Researcher: The target is cyanobacterial photosystem II extrinsic protein V: LTEELRTFPINAQGDTAVLSLKEIKKGQQVFNAACAQCHALGVTRTNPDVNLSPEALALATPPRDNIAALVDYIKNPTTYDGFVEISELHPSLKSSDIFPKMRNISEDDLYNVAGYILLQPKVRGEQWG

The starting minibinder is: GAARTAKEERELERLWRELRQLKAEIRAVDKKLQAVEAANAKGPSAANKKQIRELEKIIDEYEADIFKVVHQIFRILFIPRR

Modeller: The structures and outcomes I describe are computed, not measured, and real binding may differ.

Researcher: What is the expected outcome of Ile26→Met with Arg75→Glu in the binder?

Modeller: Probably much weaker binding, so the starting design remains the baseline. Ile26, in the first helix, rests against the target's Pro100, while Arg75, in the second, has no lasting partner. The mutant cannot be placed reliably on the target, so contacts cannot tell us which mutation is responsible.

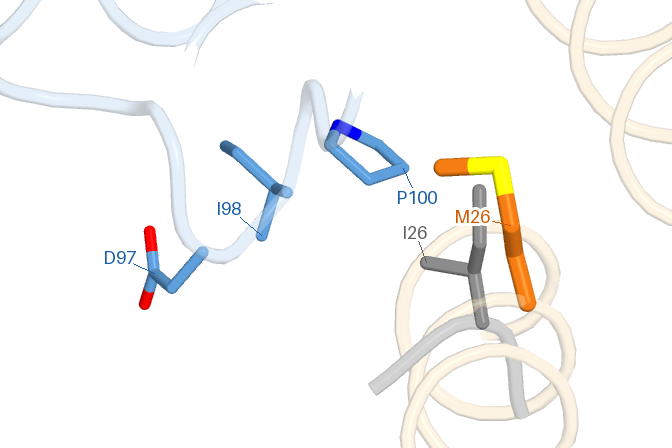
Ile26→Met near the target's Asp97, Ile98 and Pro100, with the old side chain gray, the new one orange and target residues blue. Only one of the repeated predictions is pictured each time, with dashes for its possible hydrogen bonds; the text counts only contacts that most of the models share.

Researcher: Consider Glu63→Tyr. Does it raise, lower or preserve binding?

Modeller: It raises predicted binding and becomes the baseline. Glu63, in the second helix, forms a salt bridge with the target's Lys101. Tyrosine gives that up, but lies against the target's Gln37, Phe99, Pro100 and Lys101 and hydrogen-bonds to the backbone of Phe99 and Lys101. A broad ring with a polar tip seems to suit this site better than a charge.

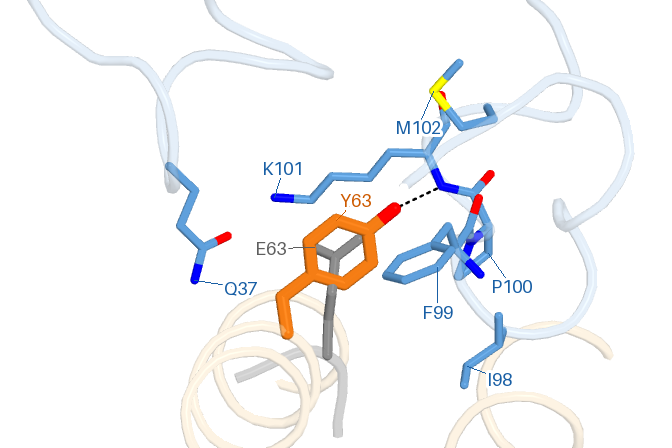
Glu63→Tyr beside the target's Gln37 and the stretch from Ile98 to Met102.

Researcher: If Tyr63→His went in, would the complex be more or less stable?

Modeller: Less stable in the prediction, so tyrosine stays. Histidine touches the target's Phe99 and hydrogen-bonds to the Ile98 backbone, but loses Gln37, Pro100, Lys101 and both original hydrogen bonds. The smaller ring apparently cannot span the site.

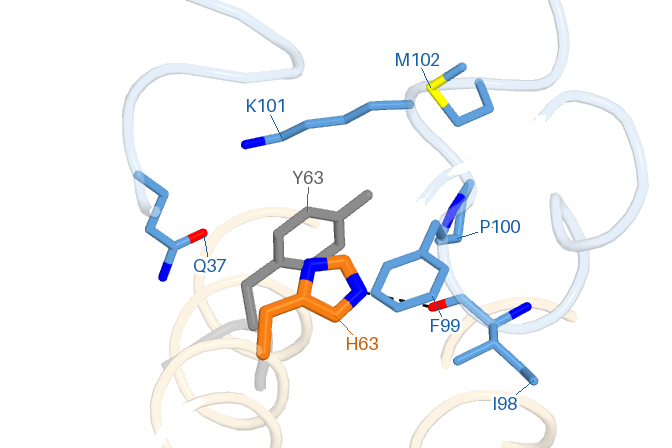
Tyr63→His with the target's Gln37, Phe99 and Lys101.

Researcher: Arg27→Tyr: good idea or bad idea for binding?

Modeller: Neither, really. Predicted binding holds steady, and the baseline stands. Arg27, in the first helix, lies against the target's Asp97, which tyrosine only grazes. That contact seems to be dispensable.

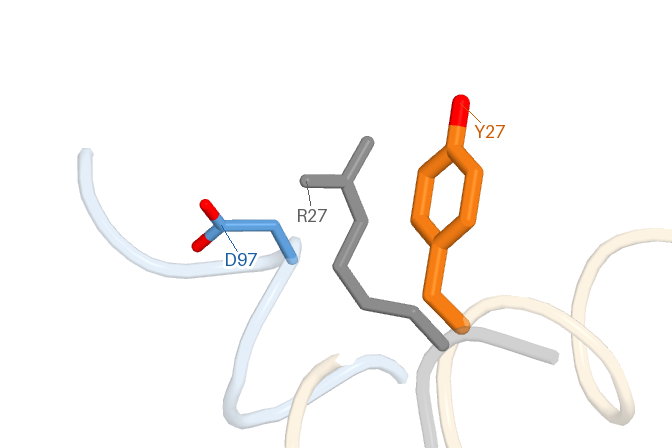
Arg27→Tyr next to the target's Asp97.

Researcher: Are Ala64→Asn and Val70→Ile together expected to increase affinity?

Modeller: Yes, an increase is expected, and both join the baseline. In the second helix, Ala64 hardly reaches the target's Gln37, whereas asparagine's amide hydrogen-bonds to it. Isoleucine, one carbon larger than valine, keeps the target's Thr46 and Leu89 and adds Phe99. Either or both could account for the gain.

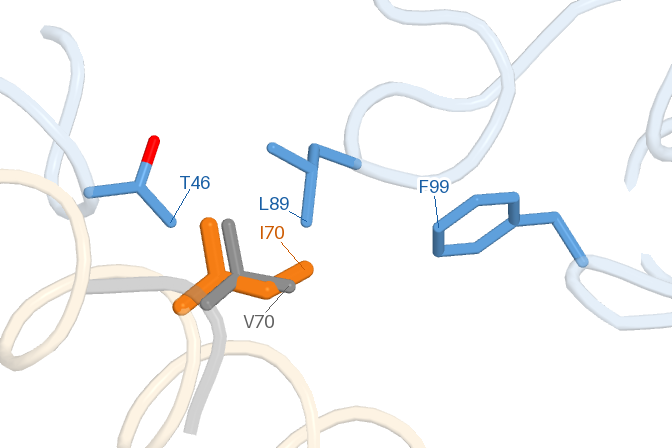
Val70→Ile among the target's Thr46, Leu89 and Phe99.

Researcher: Is the effect of Tyr63→Glu with Asn64→Ala positive, negative or null?

Modeller: Strongly negative in the prediction, so neither reversion is kept. Glu63 recovers its salt bridge with the target's Lys101, but tyrosine's broad contact and backbone hydrogen bonds disappear. So do the hydrogen bonds to the target's Gln37 from Asn64 and from the binder's backbone at Asp60. One charge pair seems a poor substitute for that network.

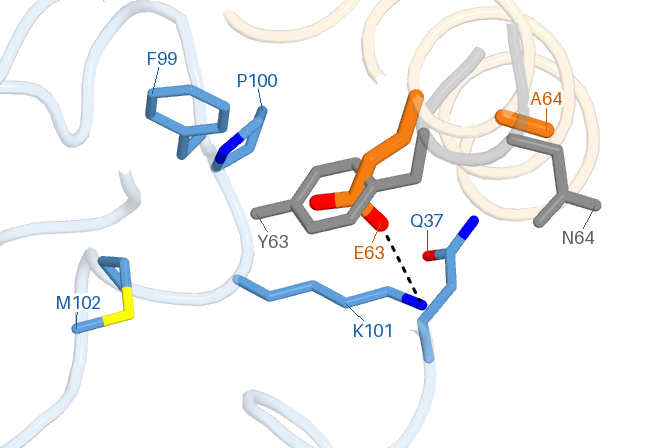
Tyr63→Glu and Asn64→Ala near the target's Gln37, Phe99 and Lys101.

Researcher: What should we expect from Leu33→Gln with Tyr63→Thr?

Modeller: Probably diminished binding, and the baseline is unchanged. Position 33, in the first helix, loses only a glancing contact with the target's Arg103. Threonine retains just the target's Gln37 out of all tyrosine's partners. Its short reach is the likelier cause, though the mutations are not separated.

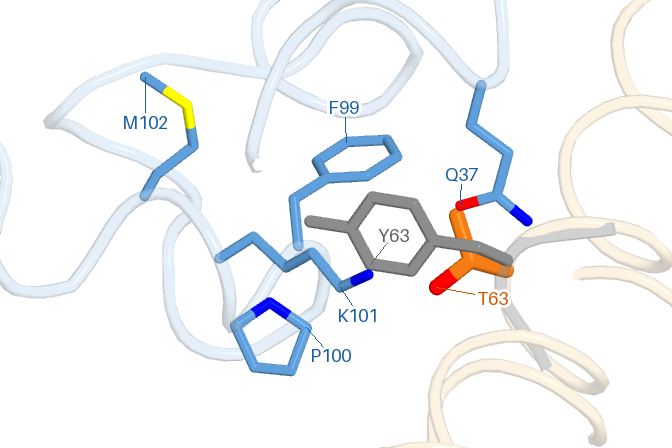
Tyr63→Thr with the target's Gln37 and Phe99 through Met102.

Researcher: Take Glu37→Val with Ile70→Ala. Do they raise, lower or preserve binding?

Modeller: They lower predicted binding and are dropped. The binder's Glu37, in the first helix, pairs with the target's Arg103, which uncharged valine cannot do. Alanine at 70 keeps the target's Leu89 but falls short of Thr46 and Phe99. The loss could come from the missing charge, the missing hydrophobic bulk or both.

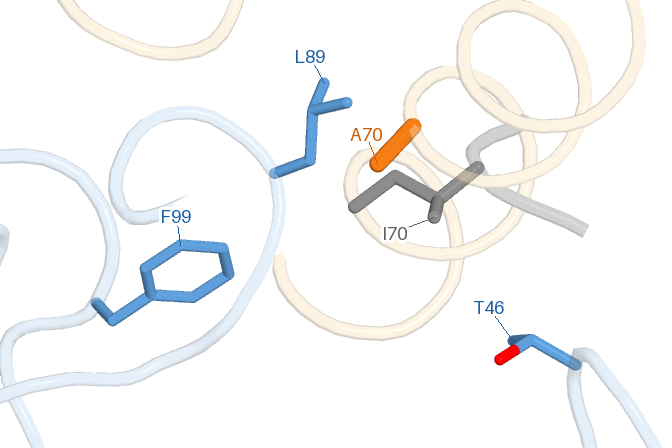
Ile70→Ala beside the target's Thr46, Leu89 and Phe99.

Researcher: With Tyr63→Glu and Phe67→Ile, would the complex be more or less stable?

Modeller: Much less stable, as modelled, so we keep the baseline. Isoleucine, in the second helix, meets the same target residues as Phe67: Gln37, Cys38 and Thr46. Glutamate again trades tyrosine's network for the Lys101 salt bridge, and the binder's Asp60 loses its backbone hydrogen bond. That points to position 63, although losing the ring at 67 may also matter.

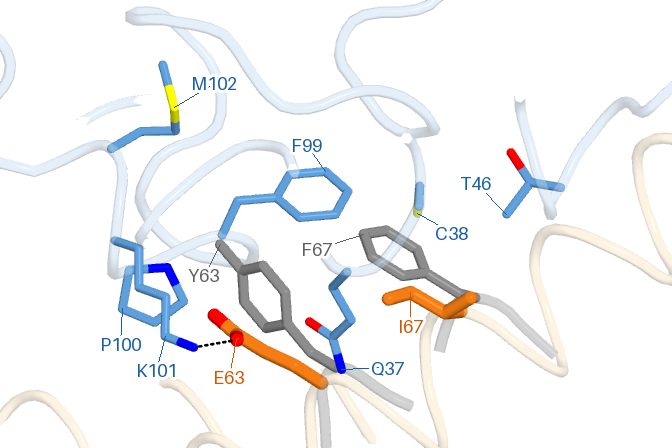
Tyr63→Glu and Phe67→Ile near the target's Gln37, Cys38, Thr46 and Lys101.

Researcher: Is Pro80→Leu a good or bad idea?

Modeller: Neither. Computed binding is about the same, and proline stays. Neither residue makes lasting target contact from this loop at the binder's end. A salt bridge appears between the binder's Arg81 and the target's Asp81, without evident benefit.

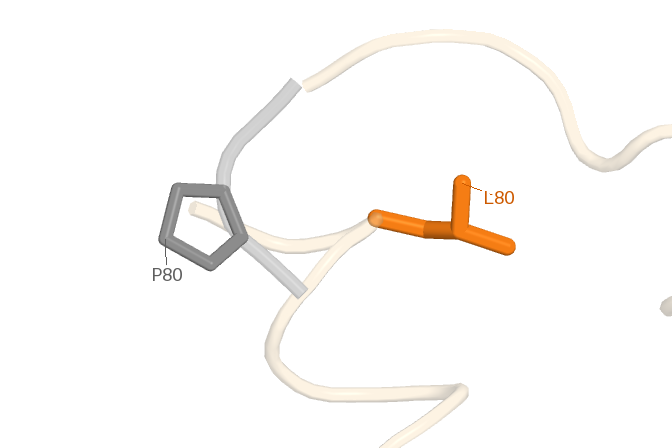
Pro80→Leu, with the old binder laid onto the new pose and no target residue close enough to draw.

Researcher: Is Arg27→Val with Phe67→Leu expected to increase affinity?

Modeller: No, a large decrease is expected, and both are discarded. Valine still touches the target's Asp97 but cannot form arginine's salt bridge, and leucine loses the target's Cys38. The binder's Tyr63 and Asp60 also lose their hydrogen bonds. Since position 27 tolerated tyrosine earlier, I suspect the Phe67 ring helps seat this helix, but neither mutation is isolated.

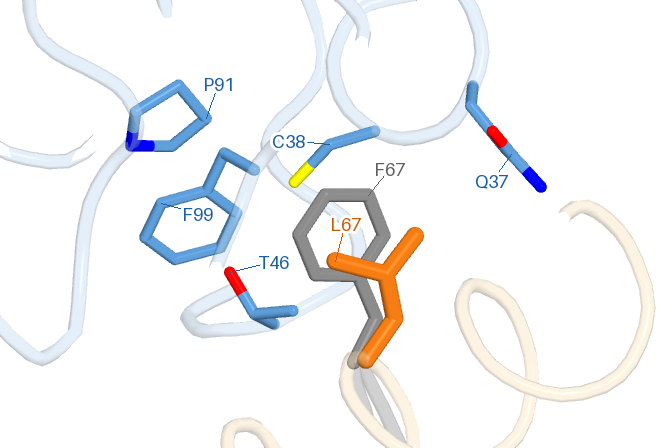
Phe67→Leu among the target's Gln37, Cys38, Thr46, Pro91 and Phe99.

Researcher: Is the effect of Phe78→Tyr positive, negative or null?

Modeller: Essentially null in the prediction, so it is not adopted at this step. Phe78, late in the second helix, rests on the target's Thr79. Tyrosine only brushes that residue, and its hydroxyl finds no steady hydrogen bond.

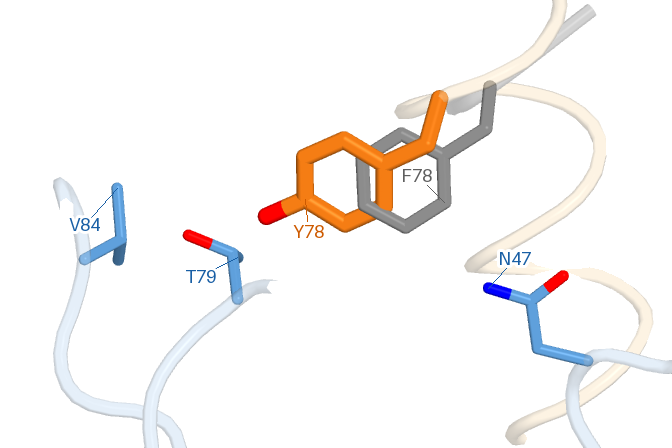
Phe78→Tyr near the target's Asn47, Thr79 and Val84.

Researcher: What is the expected outcome of Asp30→Asn?

Modeller: Probably unchanged binding, so aspartate remains. From the first helix, Asp30 touches the target's Pro100 and forms a salt bridge with Arg103. Asparagine keeps Pro100 and hydrogen-bonds to Arg103 and the backbone of Ser96 and Asp97. Those bonds plausibly make up for the lost charge.

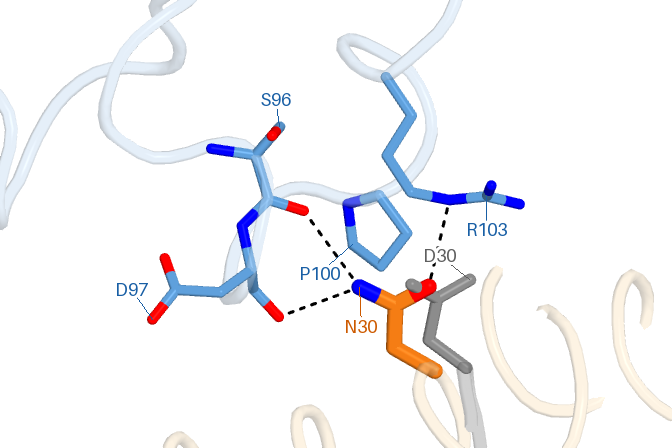
Asp30→Asn with the target's Ser96, Asp97, Pro100 and Arg103.

Researcher: Consider Arg27→Ser with Tyr63→Ala. Does binding rise, fall or hold?

Modeller: It is predicted to fall, and the baseline stands. Serine replaces the salt bridge to the target's Asp97 with a hydrogen bond to its backbone, while the binder's Lys23 takes over the charge pairing. Alanine leaves tyrosine's site almost empty, scarcely reaching the target's Gln37. That looks like the larger loss.

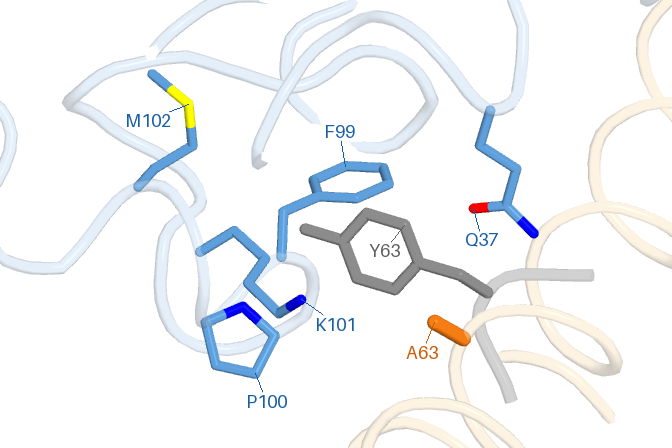
Tyr63→Ala beside the target's Gln37 and Phe99 through Met102.

Researcher: If His71→Tyr went in, would the complex be more or less stable?

Modeller: About equally stable, by prediction, so histidine stays. His71, in the second helix, leans on the target's Thr46. The larger ring keeps that contact and extends to Pro48, which apparently adds little.

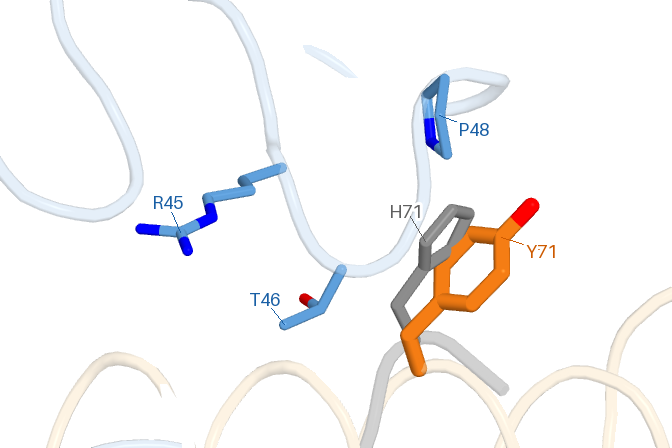
His71→Tyr next to the target's Arg45, Thr46 and Pro48.

Researcher: Gln34→Glu with His71→Leu: good idea or bad?

Modeller: Neither. Modelled binding holds steady, and the pair is left out. Leucine preserves the contact with the target's Thr46. Glutamate, in the first helix, adds a salt bridge to glutamine's contact with the target's Arg103. That arginine already pairs with the binder's Asp30 and Glu37, so another acid may have little to offer.

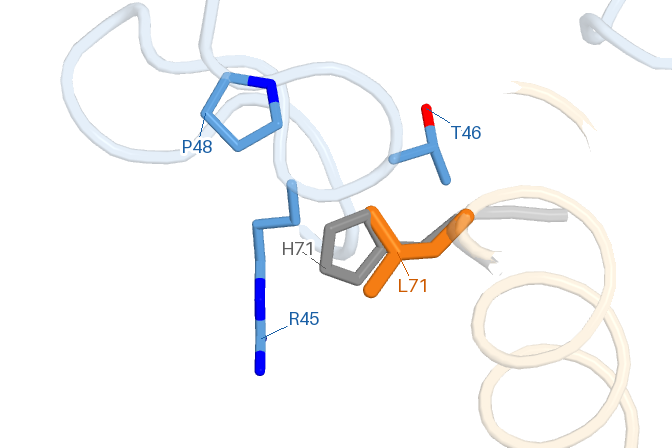
His71→Leu by the target's Arg45, Thr46 and Pro48.

Researcher: Is Trp16→Leu with Tyr63→Ile expected to increase affinity?

Modeller: No, a decrease is expected, so neither is carried forward. Trp16, in the first helix, reaches the target's Leu89, and the smaller leucine does not. Isoleucine at 63 touches the target's Gln37 and Lys101, but misses Phe99 and Pro100 and has no hydroxyl for hydrogen bonding. Both losses may contribute.

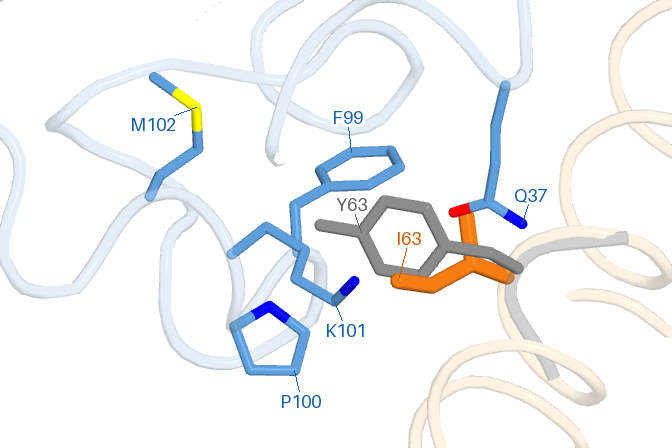
Tyr63→Ile near the target's Gln37, Phe99, Pro100 and Lys101.

Researcher: Is the effect of Asp30→Leu with His71→Ile positive, negative or null?

Modeller: The predicted effect is strongly negative, and the baseline stays. No dependable bound arrangement emerges, so there are no new contacts to read. Leucine cannot bond to the target's Arg103 as aspartate and asparagine do, which makes it my suspect. Position 71 accepted other residues against the target's Thr46, but isoleucine could behave differently.

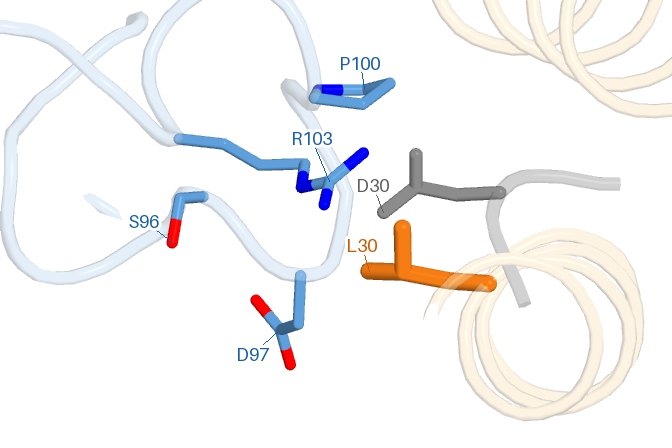
Asp30→Leu near the target's Ser96, Asp97, Pro100 and Arg103.

Researcher: What is the expected outcome of Lys23→Phe with Phe78→Tyr?

Modeller: Probably improved binding, and both enter the baseline. Lys23, in the first helix, touches the target's Ile98 and binds Glu88 through a salt bridge and a backbone hydrogen bond. Phenylalanine instead lays its ring against both residues, and the binder's Trp16 also gains contact with Glu88. Tyr78 only skims the target's Asn47 and Thr79 and made no difference alone, so the gain likely comes from Phe23 covering nonpolar surface.

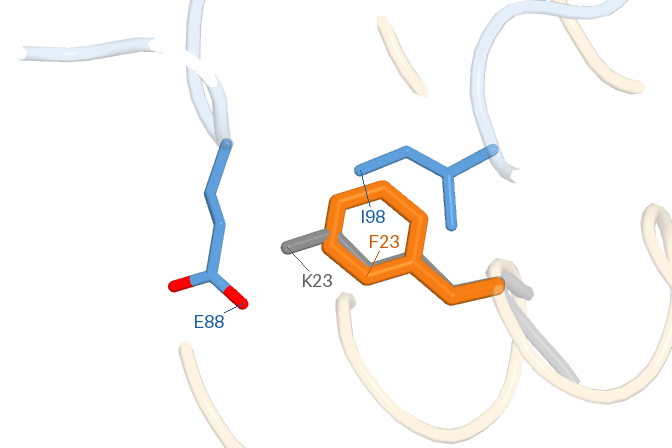
Lys23→Phe against the target's Glu88 and Ile98.

Researcher: Which design is best overall?

Modeller: That one, which is predicted to bind far better than the start, with a confidently modelled interface. It carries Lys23→Phe, Glu63→Tyr, Ala64→Asn, Val70→Ile and Phe78→Tyr.

Its sequence is: GAARTAKEERELERLWRELRQLFAEIRAVDKKLQAVEAANAKGPSAANKKQIRELEKIIDEYYNDIFKVIHQIFRILYIPRR

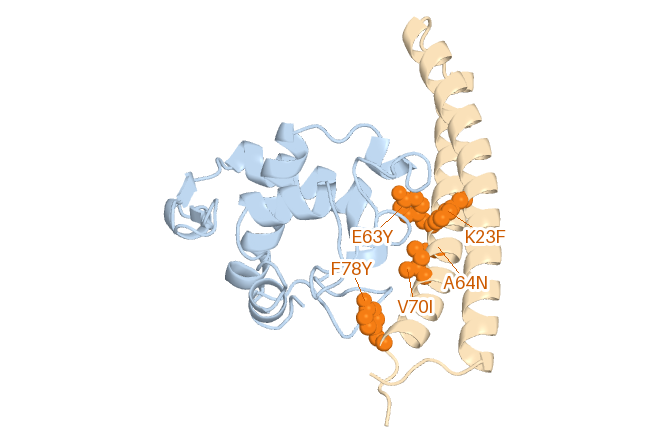
The final complex, with the target pale blue, the binder pale orange and the side chains that differ from the start as orange spheres.

Researcher: What does this target want from a binder?

Modeller: Above all, the predictions favor tyrosine at binder position 63, spanning the target's Gln37 and Phe99 to Lys101 and hydrogen-bonding to the backbone. Around it, the favored design has Asn64 bonding to Gln37, Phe67 against Cys38, and Ile70 meeting Leu89 and Phe99, though these were only changed in pairs. On the first helix, the predictions favor an aromatic ring at 23 over the target's Glu88 and Ile98, and a small polar residue at 30 facing Arg103. Trp16, Ile26 and Glu37 are sensible to retain, since each was replaced only in a pair that fared worse.

Binder positions 27, 34, 71, 78 and 80 appear more forgiving. The predictions argue against smaller or acidic residues at 63 and, less certainly, against aliphatic residues at 30 or 67 or shrinking 70. Extra salt bridges bring no clear gain here, and close-fitting contact supported by hydrogen bonds is what the predictions favor.